Researcher: The target is a short-chain dehydrogenase/reductase family oxidoreductase from Pseudonocardiaceae, and the binder is a 64-residue minibinder.

Target sequence: MLSDAGVGLQGPIADVDAAEYRKLLDINVVSLIEVTQAVLPAMRERGFGRIVNVSSGTTRRVATGVGAYAASKAAVNMISSVLREELATDGIAVSLLLPSMTATEFGDGIFKDGVPPRPGAVVHSAEYAAGVVLRLLRTGEGTFDIPHGPEQPDITRVFE

Starting design: MSKHKIYESGGVYEPSIEYDDDSDESIKKAILEMFKIAKEHADELVAKAFRITIGGIPMYIFIN

Predicted starting complex, target first:
Amino acid sequence: MLSDAGVGLQGPIADVDAAEYRKLLDINVVSLIEVTQAVLPAMRERGFGRIVNVSSGTTRRVATGVGAYAASKAAVNMISSVLREELATDGIAVSLLLPSMTATEFGDGIFKDGVPPRPGAVVHSAEYAAGVVLRLLRTGEGTFDIPHGPEQPDITRVFE
Amino acid sequence: MSKHKIYESGGVYEPSIEYDDDSDESIKKAILEMFKIAKEHADELVAKAFRITIGGIPMYIFIN
């Protein structure tokens, strides 16, 4: 996912290439809205739906070097939370997954370790992350934050 | 069981993944393939919205 950020998106926000950043926002934010709009009519007619939006653990705290990316994922977080409230009466659950920075190489640290692991950091497999997605699809629960760092020893319980 | 295919529609991927049944193991395997596909297309400026059908009901996973 950091490689999706492209050239000019890593590093200090003050140095971010604005044209490349517009492309990132189109991909991470605008396209989420477009896909949601495309799939809603069928879900509303059925009275049931499940959408899982994969965001990033980088949205949990201030992290230099990935701030523009993290901001785009923070927009995903807000959009997902608002959609969950708006669509609940339609029987549609929107879930948010915040993956670990060190678990995998998947762009934001789930699938690719672009940041050296801190001492005591928990590394989560892609298999574990896939299990969390399945749980969200089956339960429709709101947000699952895969823990990152030594202060979170139980990765199955992140939010209430 | 369910079949899915990759779409490019207005810059959105909707890849579909075949899986054997609705067991947890089969569905997790399909989701792992979605992660792999999303990683393989990480350098492309397209959104990845995956559809998976569980019990005959389509569900969606957005990975970017």

How does it sit?

Modeller: All structures and binding effects here come from computation rather than measurement. The binder's second strand pairs with the target's edge strand, through backbone hydrogen bonds from binder Y60 and F62 to target R50, V52 and V54. Binder helix residues I27, K28, I31, L32 and F35 lie along the target helix spanning A126 to R138.

Researcher: The first design has S23V and I31A. Binder loop residue S23 grazes target R138, and I31 packs against target A130, V133 and L134. Does the variant still hold on as well?

Modeller: No, it is predicted to hold far less well, with no reliable bound arrangement. Alanine probably leaves a hollow in the hydrophobic contact between the helices, though S23V may contribute.

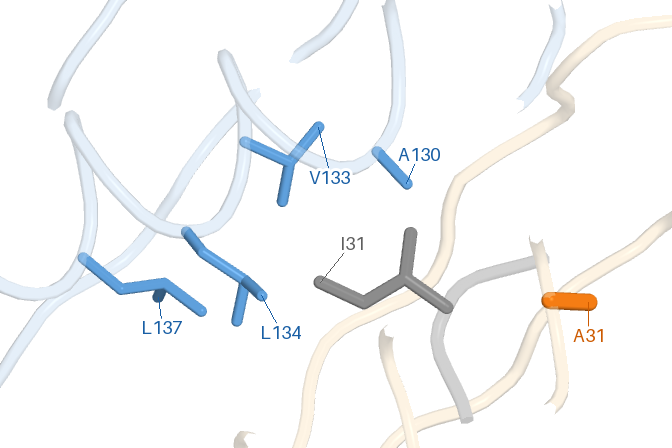
Binder edit I31A by target A130, V133, L134 and L137, with the old side chain gray, the new one orange and target residues blue. Here and below, any dashes link polar atoms that lie close in one sampled model; some don't hold up in repeat predictions, and the text doesn't count them.

Researcher: Take G11N and A42E, both in binder loops. G11 has no steady partner, and A42 brushes target S3 and D4. Is predicted binding stronger or weaker?

Modeller: Stronger, so this becomes the incumbent. N11 has no steady partner either, and E42 only grazes target A5. However, binder Y7, E8 and S9 now reach target V35, E34 and D26, respectively. The benefit may be indirect, through a repositioned loop.

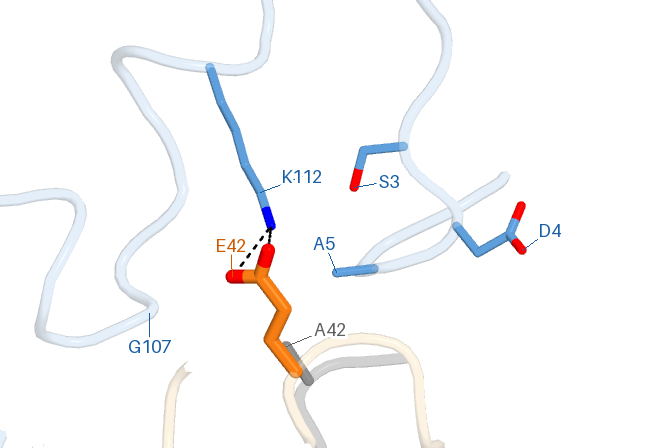
A42E near target S3, D4, A5 and K112.

Researcher: What about E14Y, D43Y and P58A? Binder loop residues E14 and D43 skim target V35 and rest on D4, respectively, while strand residue P58 brushes target R46. An upgrade?

Modeller: No, a predicted downgrade. Y14 finds no steady partner, Y43 barely reaches target D4, and A58 grazes target M43. The tyrosines add bulk without useful packing, and binder residues 7 to 9 lose contacts, which may explain the decline.

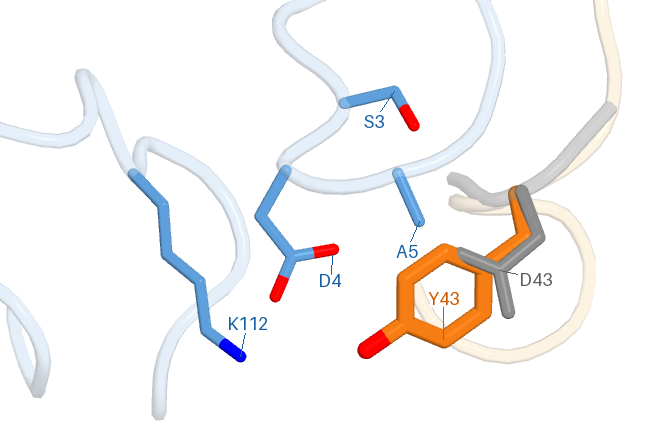
D43Y near target S3, D4, A5 and K112.

Researcher: Consider I57L, I61G and N64E. In the binder's second strand, I57 packs on target R46 and F48, and I61 on V52 and L137. Terminal N64 touches target N28, and its backbone hydrogen-bonds to K73. Would one anticipate weaker binding?

Modeller: Yes, much weaker. L57 keeps only target F48, G61 barely reaches V52, and E64 shifts to M1. Glycine removes a hydrophobic side chain and makes the strand more flexible, so I suspect it most, but all three positions lose contacts.

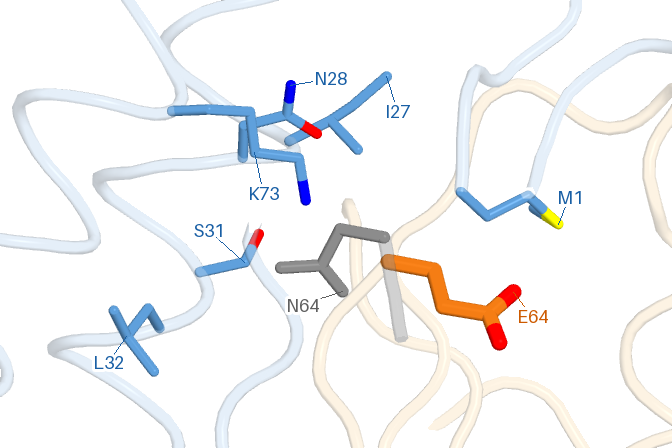
N64E with target M1, N28 and K73.

Researcher: Binder helix residue I27 lies on target L134, and E42 grazes target A5. With I27E and E42M, how would it fare?

Modeller: Likely worse than the incumbent. E27 retains target L134 and forms a salt bridge with R138, while M42 packs on target S3. Binder E8 and S9 lose contacts, though, and a charge beside leucine may cost more than the salt bridge returns.

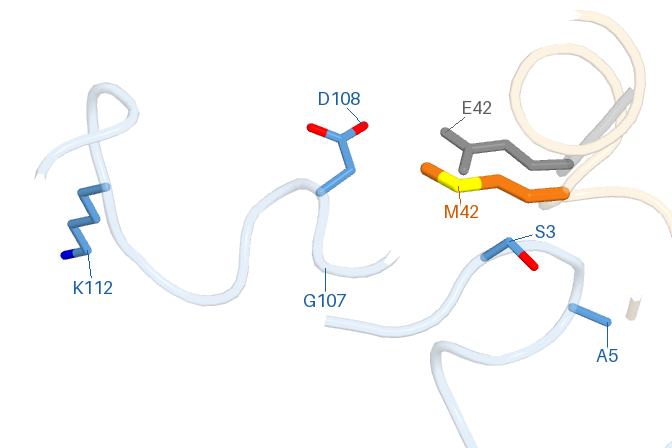
E42M near target S3, A5 and K112.

Researcher: Now K28P and V46G. Binder K28 lies across target A130, G131 and L134, and V46, in the first strand, brushes target I27. Does the hold stay as good?

Modeller: No, the predicted hold is weaker. P28 keeps only target L134, and G46 skims target I27 and S31. Proline lacks lysine's long hydrocarbon stem and disrupts helical hydrogen bonding, while glycine may loosen the strand.

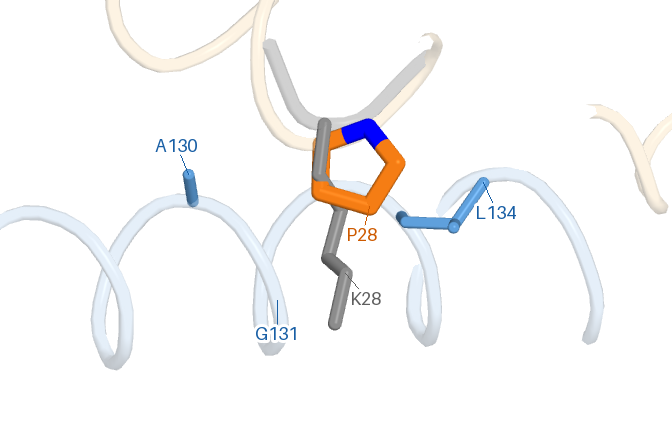
K28P beside target A130, G131 and L134.

Researcher: Another design has Y7T, D22W and K28S. In the binder loops, Y7 packs on target E34 and V35, and D22 grazes R138. K28 has its same three-way contact with the target's A130, G131 and L134. Stronger or weaker?

Modeller: Weaker, by prediction. T7 has no steady partner, W22 still only grazes target R138, and S28 scarcely reaches lysine's partners. Both replacements tried at 28 give up packing, suggesting that length helps there, although neither comes alone.

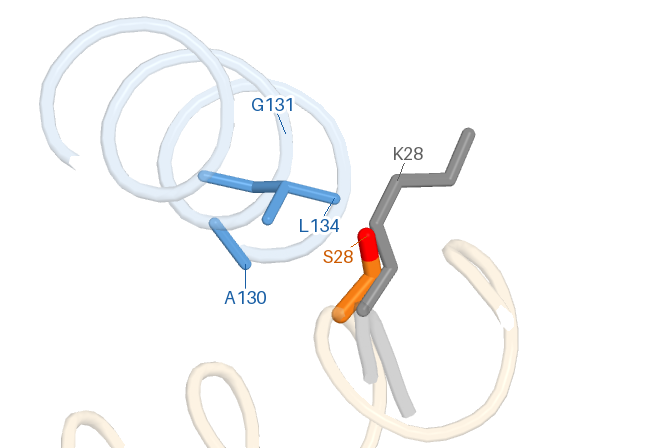
K28S beside target A130, G131 and L134.

Researcher: Is Y7K with I63V an upgrade? Binder Y7 rests on target E34 and V35, and I63, in the second strand, on target V54.

Modeller: No, a computed downgrade. K7 forms a salt bridge with target E34, and V63 still touches V54. Neighbouring binder E8 and S9 lose contacts, so the charge pair may be a poor exchange for the aromatic ring. The smaller valine could also matter.

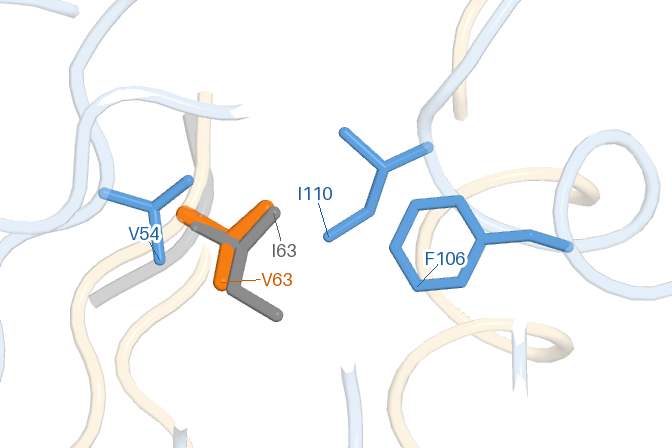
I63V near target V54, F106 and I110.

Researcher: Next are Y60R and N64H. Binder Y60 packs on target V39 and M43 besides pairing backbones, and N64 contacts target N28 and K73. Should one expect weaker binding?

Modeller: Yes, weaker binding is expected. R60 keeps the backbone bonds and target V39 but loses M43, and binder M59 leaves target F48. H64 actually widens its contacts to target L32 and V76. Arginine plausibly suits the nonpolar patch less well than tyrosine, outweighing any gain at the terminus.

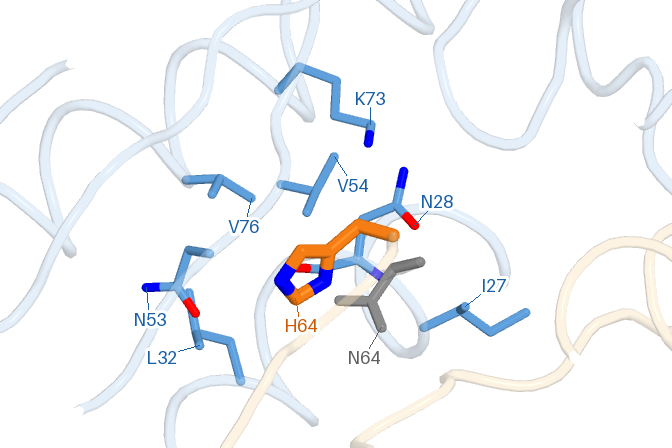
N64H among target N28, L32, K73 and V76.

Researcher: Suppose it carries S9D, E14S and A47L. Binder S9 touches target D26, V30 and S31 and hydrogen-bonds to E34. E14 skims target V35, and A47, in the first strand, touches target I27. How would it fare?

Modeller: Likely better, and it becomes the incumbent. L47 packs on target S31 and V35, and binder N11 now reaches target I27. S14 has no steady partner, and D9 sits near the like-charged target E34, which hardly explains a gain. Leucine's larger hydrophobic surface is a plausible cause, but it is not isolated.

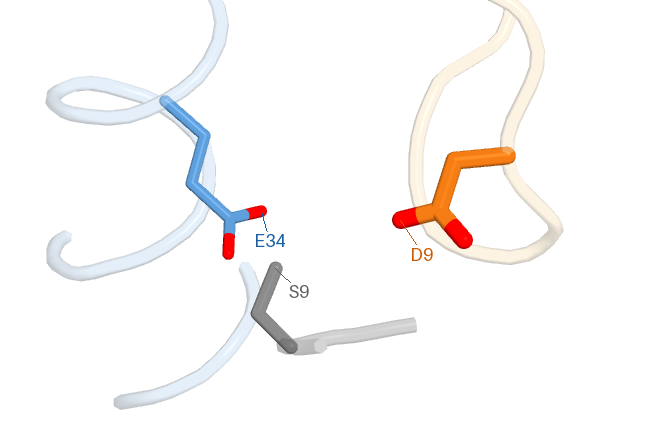
S9D near target E34, with the old binder laid onto the new pose.

Researcher: What of D24L, Y60R and N64L? Binder helix residue D24 touches target L134 and forms a salt bridge with R138. Y60 covers target V39 and M43, and N64 hydrogen-bonds to target N28 and K73. Does it hold on as well?

Modeller: No, far less well in the prediction. L24 packs on the same target residues without the salt bridge, and R60 again loses target M43. L64 touches target N28, K73 and V76 but keeps only its backbone bond to K73. Lost polar bonds probably compound the poorer packing at 60.

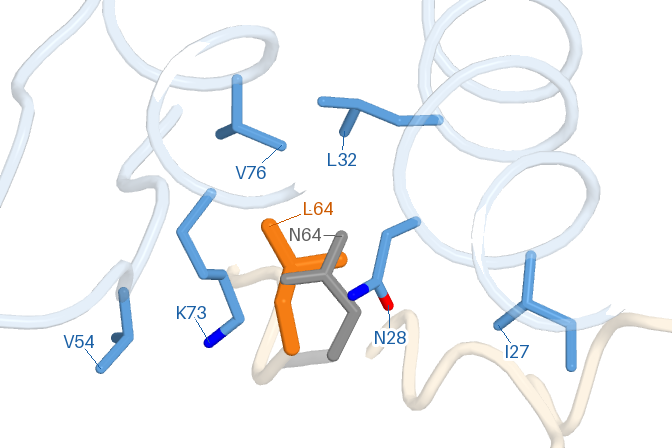
N64L among target N28, K73 and V76.

Researcher: Then N11V and F62G. Binder N11 rests on target I27, while F62 packs on target L32, V35 and I51 and pairs with the edge strand. Stronger or weaker?

Modeller: Much weaker, as modelled. V11 merely brushes target A38. G62 retains the backbone bonds to target V52 and V54, but the ring's packing is gone. Strand pairing seems insufficient without side chains filling the space alongside, though N11V may share the cost.

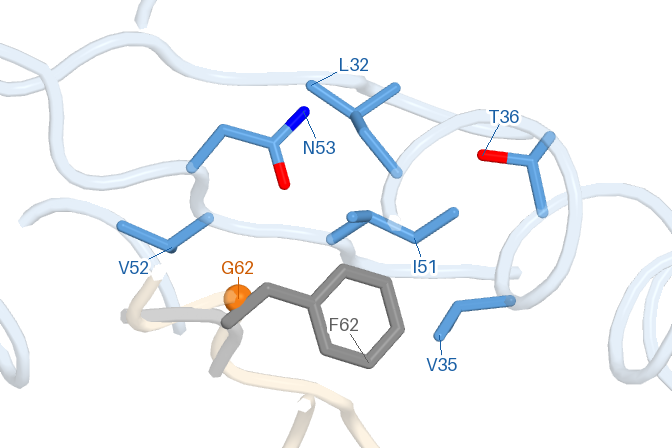
F62G among target L32, V35, I51 and V52.

Researcher: On the binder strands, I54 touches target L137 and P58 touches target R46. Is I54E with P58W an upgrade?

Modeller: No, a downgrade is predicted. E54 has no steady partner, and W58 only skims target M43, R46, G49 and R50. Glutamate is a poor match for leucine, and tryptophan apparently finds no pocket for its bulk.

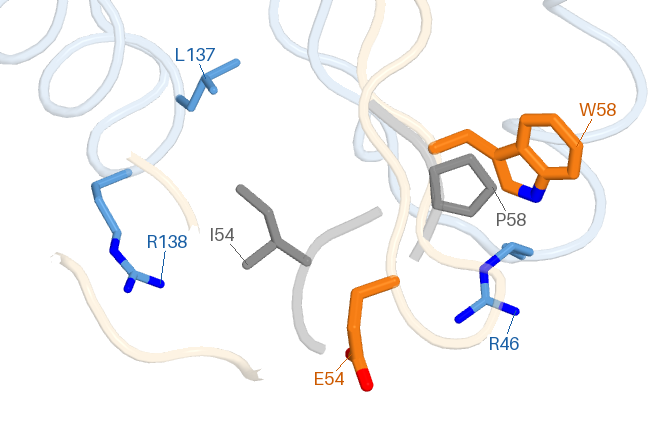
P58W and I54E near target R46, L137 and R138.

Researcher: Consider F35S and E42L. Binder F35 nestles against target F106, A129, A130 and V133, and E42 now has a salt bridge to target K112. Would one anticipate weaker binding?

Modeller: Yes, one would. S35 retains only target F106, and L42 just grazes target S3. Hydrophobic packing and a charge pair disappear together, and either loss could account for it.

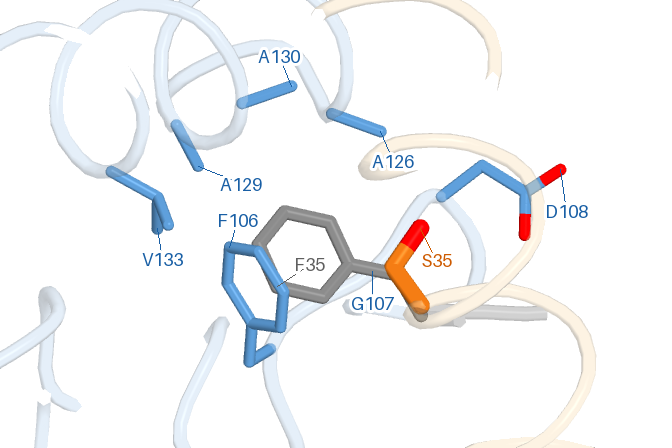
F35S beside target F106, A129, A130 and V133.

Researcher: How would it fare with F35K and K39A? F35 occupies that same nonpolar patch, and binder helix residue K39 sits near the like-charged target K112.

Modeller: Likely worse than the incumbent. K35 turns to target E105, packing there and hydrogen-bonding to its backbone, while A39 has no steady partner. Any relief of repulsion seems not to cover the loss of the ring. Both polar replacements at 35 abandon the target helix.

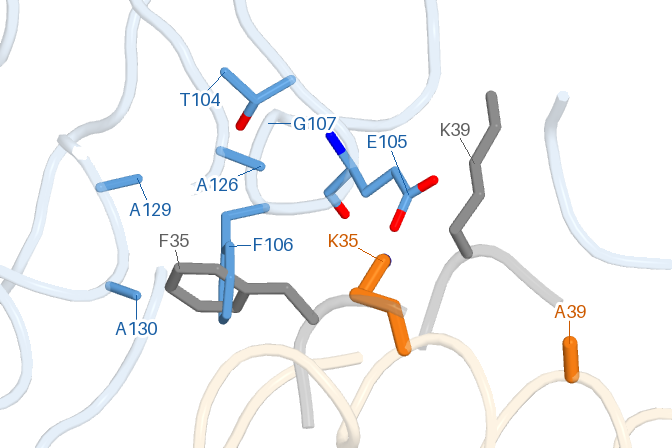
F35K and K39A near target E105, F106, A129 and A130.

Researcher: Take K39Y, D43W and M59L. Binder K39 is near target K112, D43 brushes target S3 to A5, and strand residue M59 packs on target F48, R50 and L137. Is the hold as good?

Modeller: No, it is computed to be weaker. Y39 gains target F106, G107, G109 and I110, and W43 rests on S3. But L59 loses target F48, while binder I54 and I61 lose target L137 and V133, respectively. Added loop contacts may not compensate for looser packing around the strands.

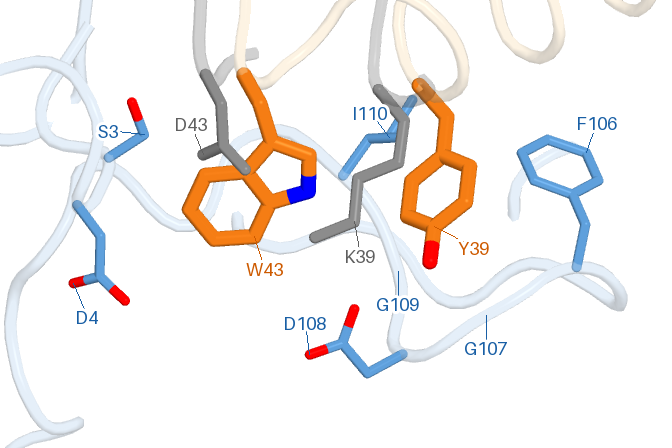
K39Y and D43W near target S3, F106, G107, G109 and I110.

Researcher: What about I31F and L45I? Binder I31 packs on target A130, V133 and L134, and loop residue L45 on target K23. Stronger or weaker?

Modeller: Far weaker, the prediction says. F31 keeps those partners and adds target L137, but I45 has no steady contact. Binder L32, F35 and I54 lose target A130, V133 and L137, respectively, suggesting that the ring crowds its neighbours away. Together with I31A, this hints at a tight size preference, though each comes with a second edit.

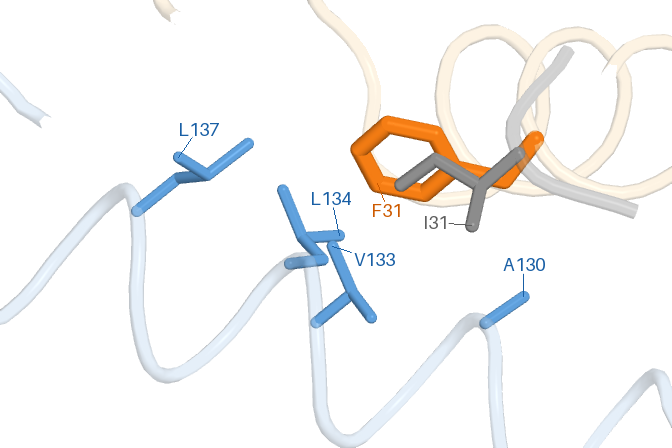
I31F against target A130, V133, L134 and L137.

Researcher: Which design is best overall?

Modeller: The one carrying G11N and A42E plus S9D, E14S and A47L. It has a confidently modelled interface and is predicted to bind far better than the start.

Final design: MSKHKIYEDGNVYSPSIEYDDDSDESIKKAILEMFKIAKEHEDELVLKAFRITIGGIPMYIFIN

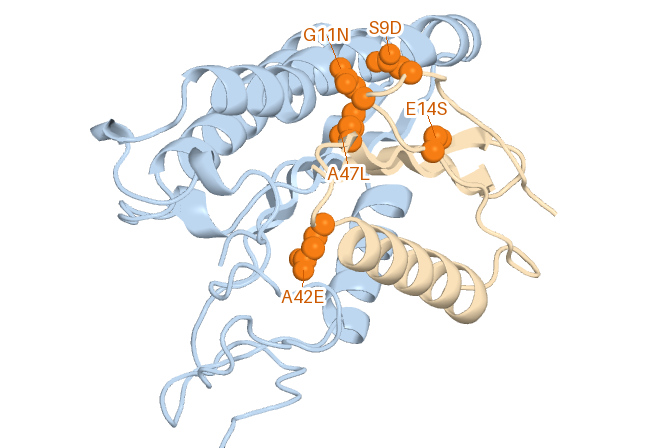
The whole final complex, target pale blue and binder pale orange, with side chains that differ from the start as orange spheres.

Researcher: So what does this target want from a binder?

Modeller: The predictions favor a paired strand and a closely fitted helix, with the caution that edits always come in groups. The strand should bond to target R50, V52 and V54, with aromatics at binder 60 and 62, nonpolar side chains at 57, 59, 61 and 63, and a terminal asparagine bonding to target N28 and K73.

Against the target helix, they favor a medium-sized branched hydrophobe at binder 31, an aromatic at 35, nonpolar residues at 27 and 54, a long side chain at 28, and an acid at 24 for target R138. The best design also sets binder L47 on target S31 and V35, and binder E42 against target K112.

They disfavor glycine in the strands, proline within the helix, charges on nonpolar patches, and either shrinking or enlarging position 31. Extra aromatic bulk or new salt bridges bring no predicted gain in designs that give up existing packing.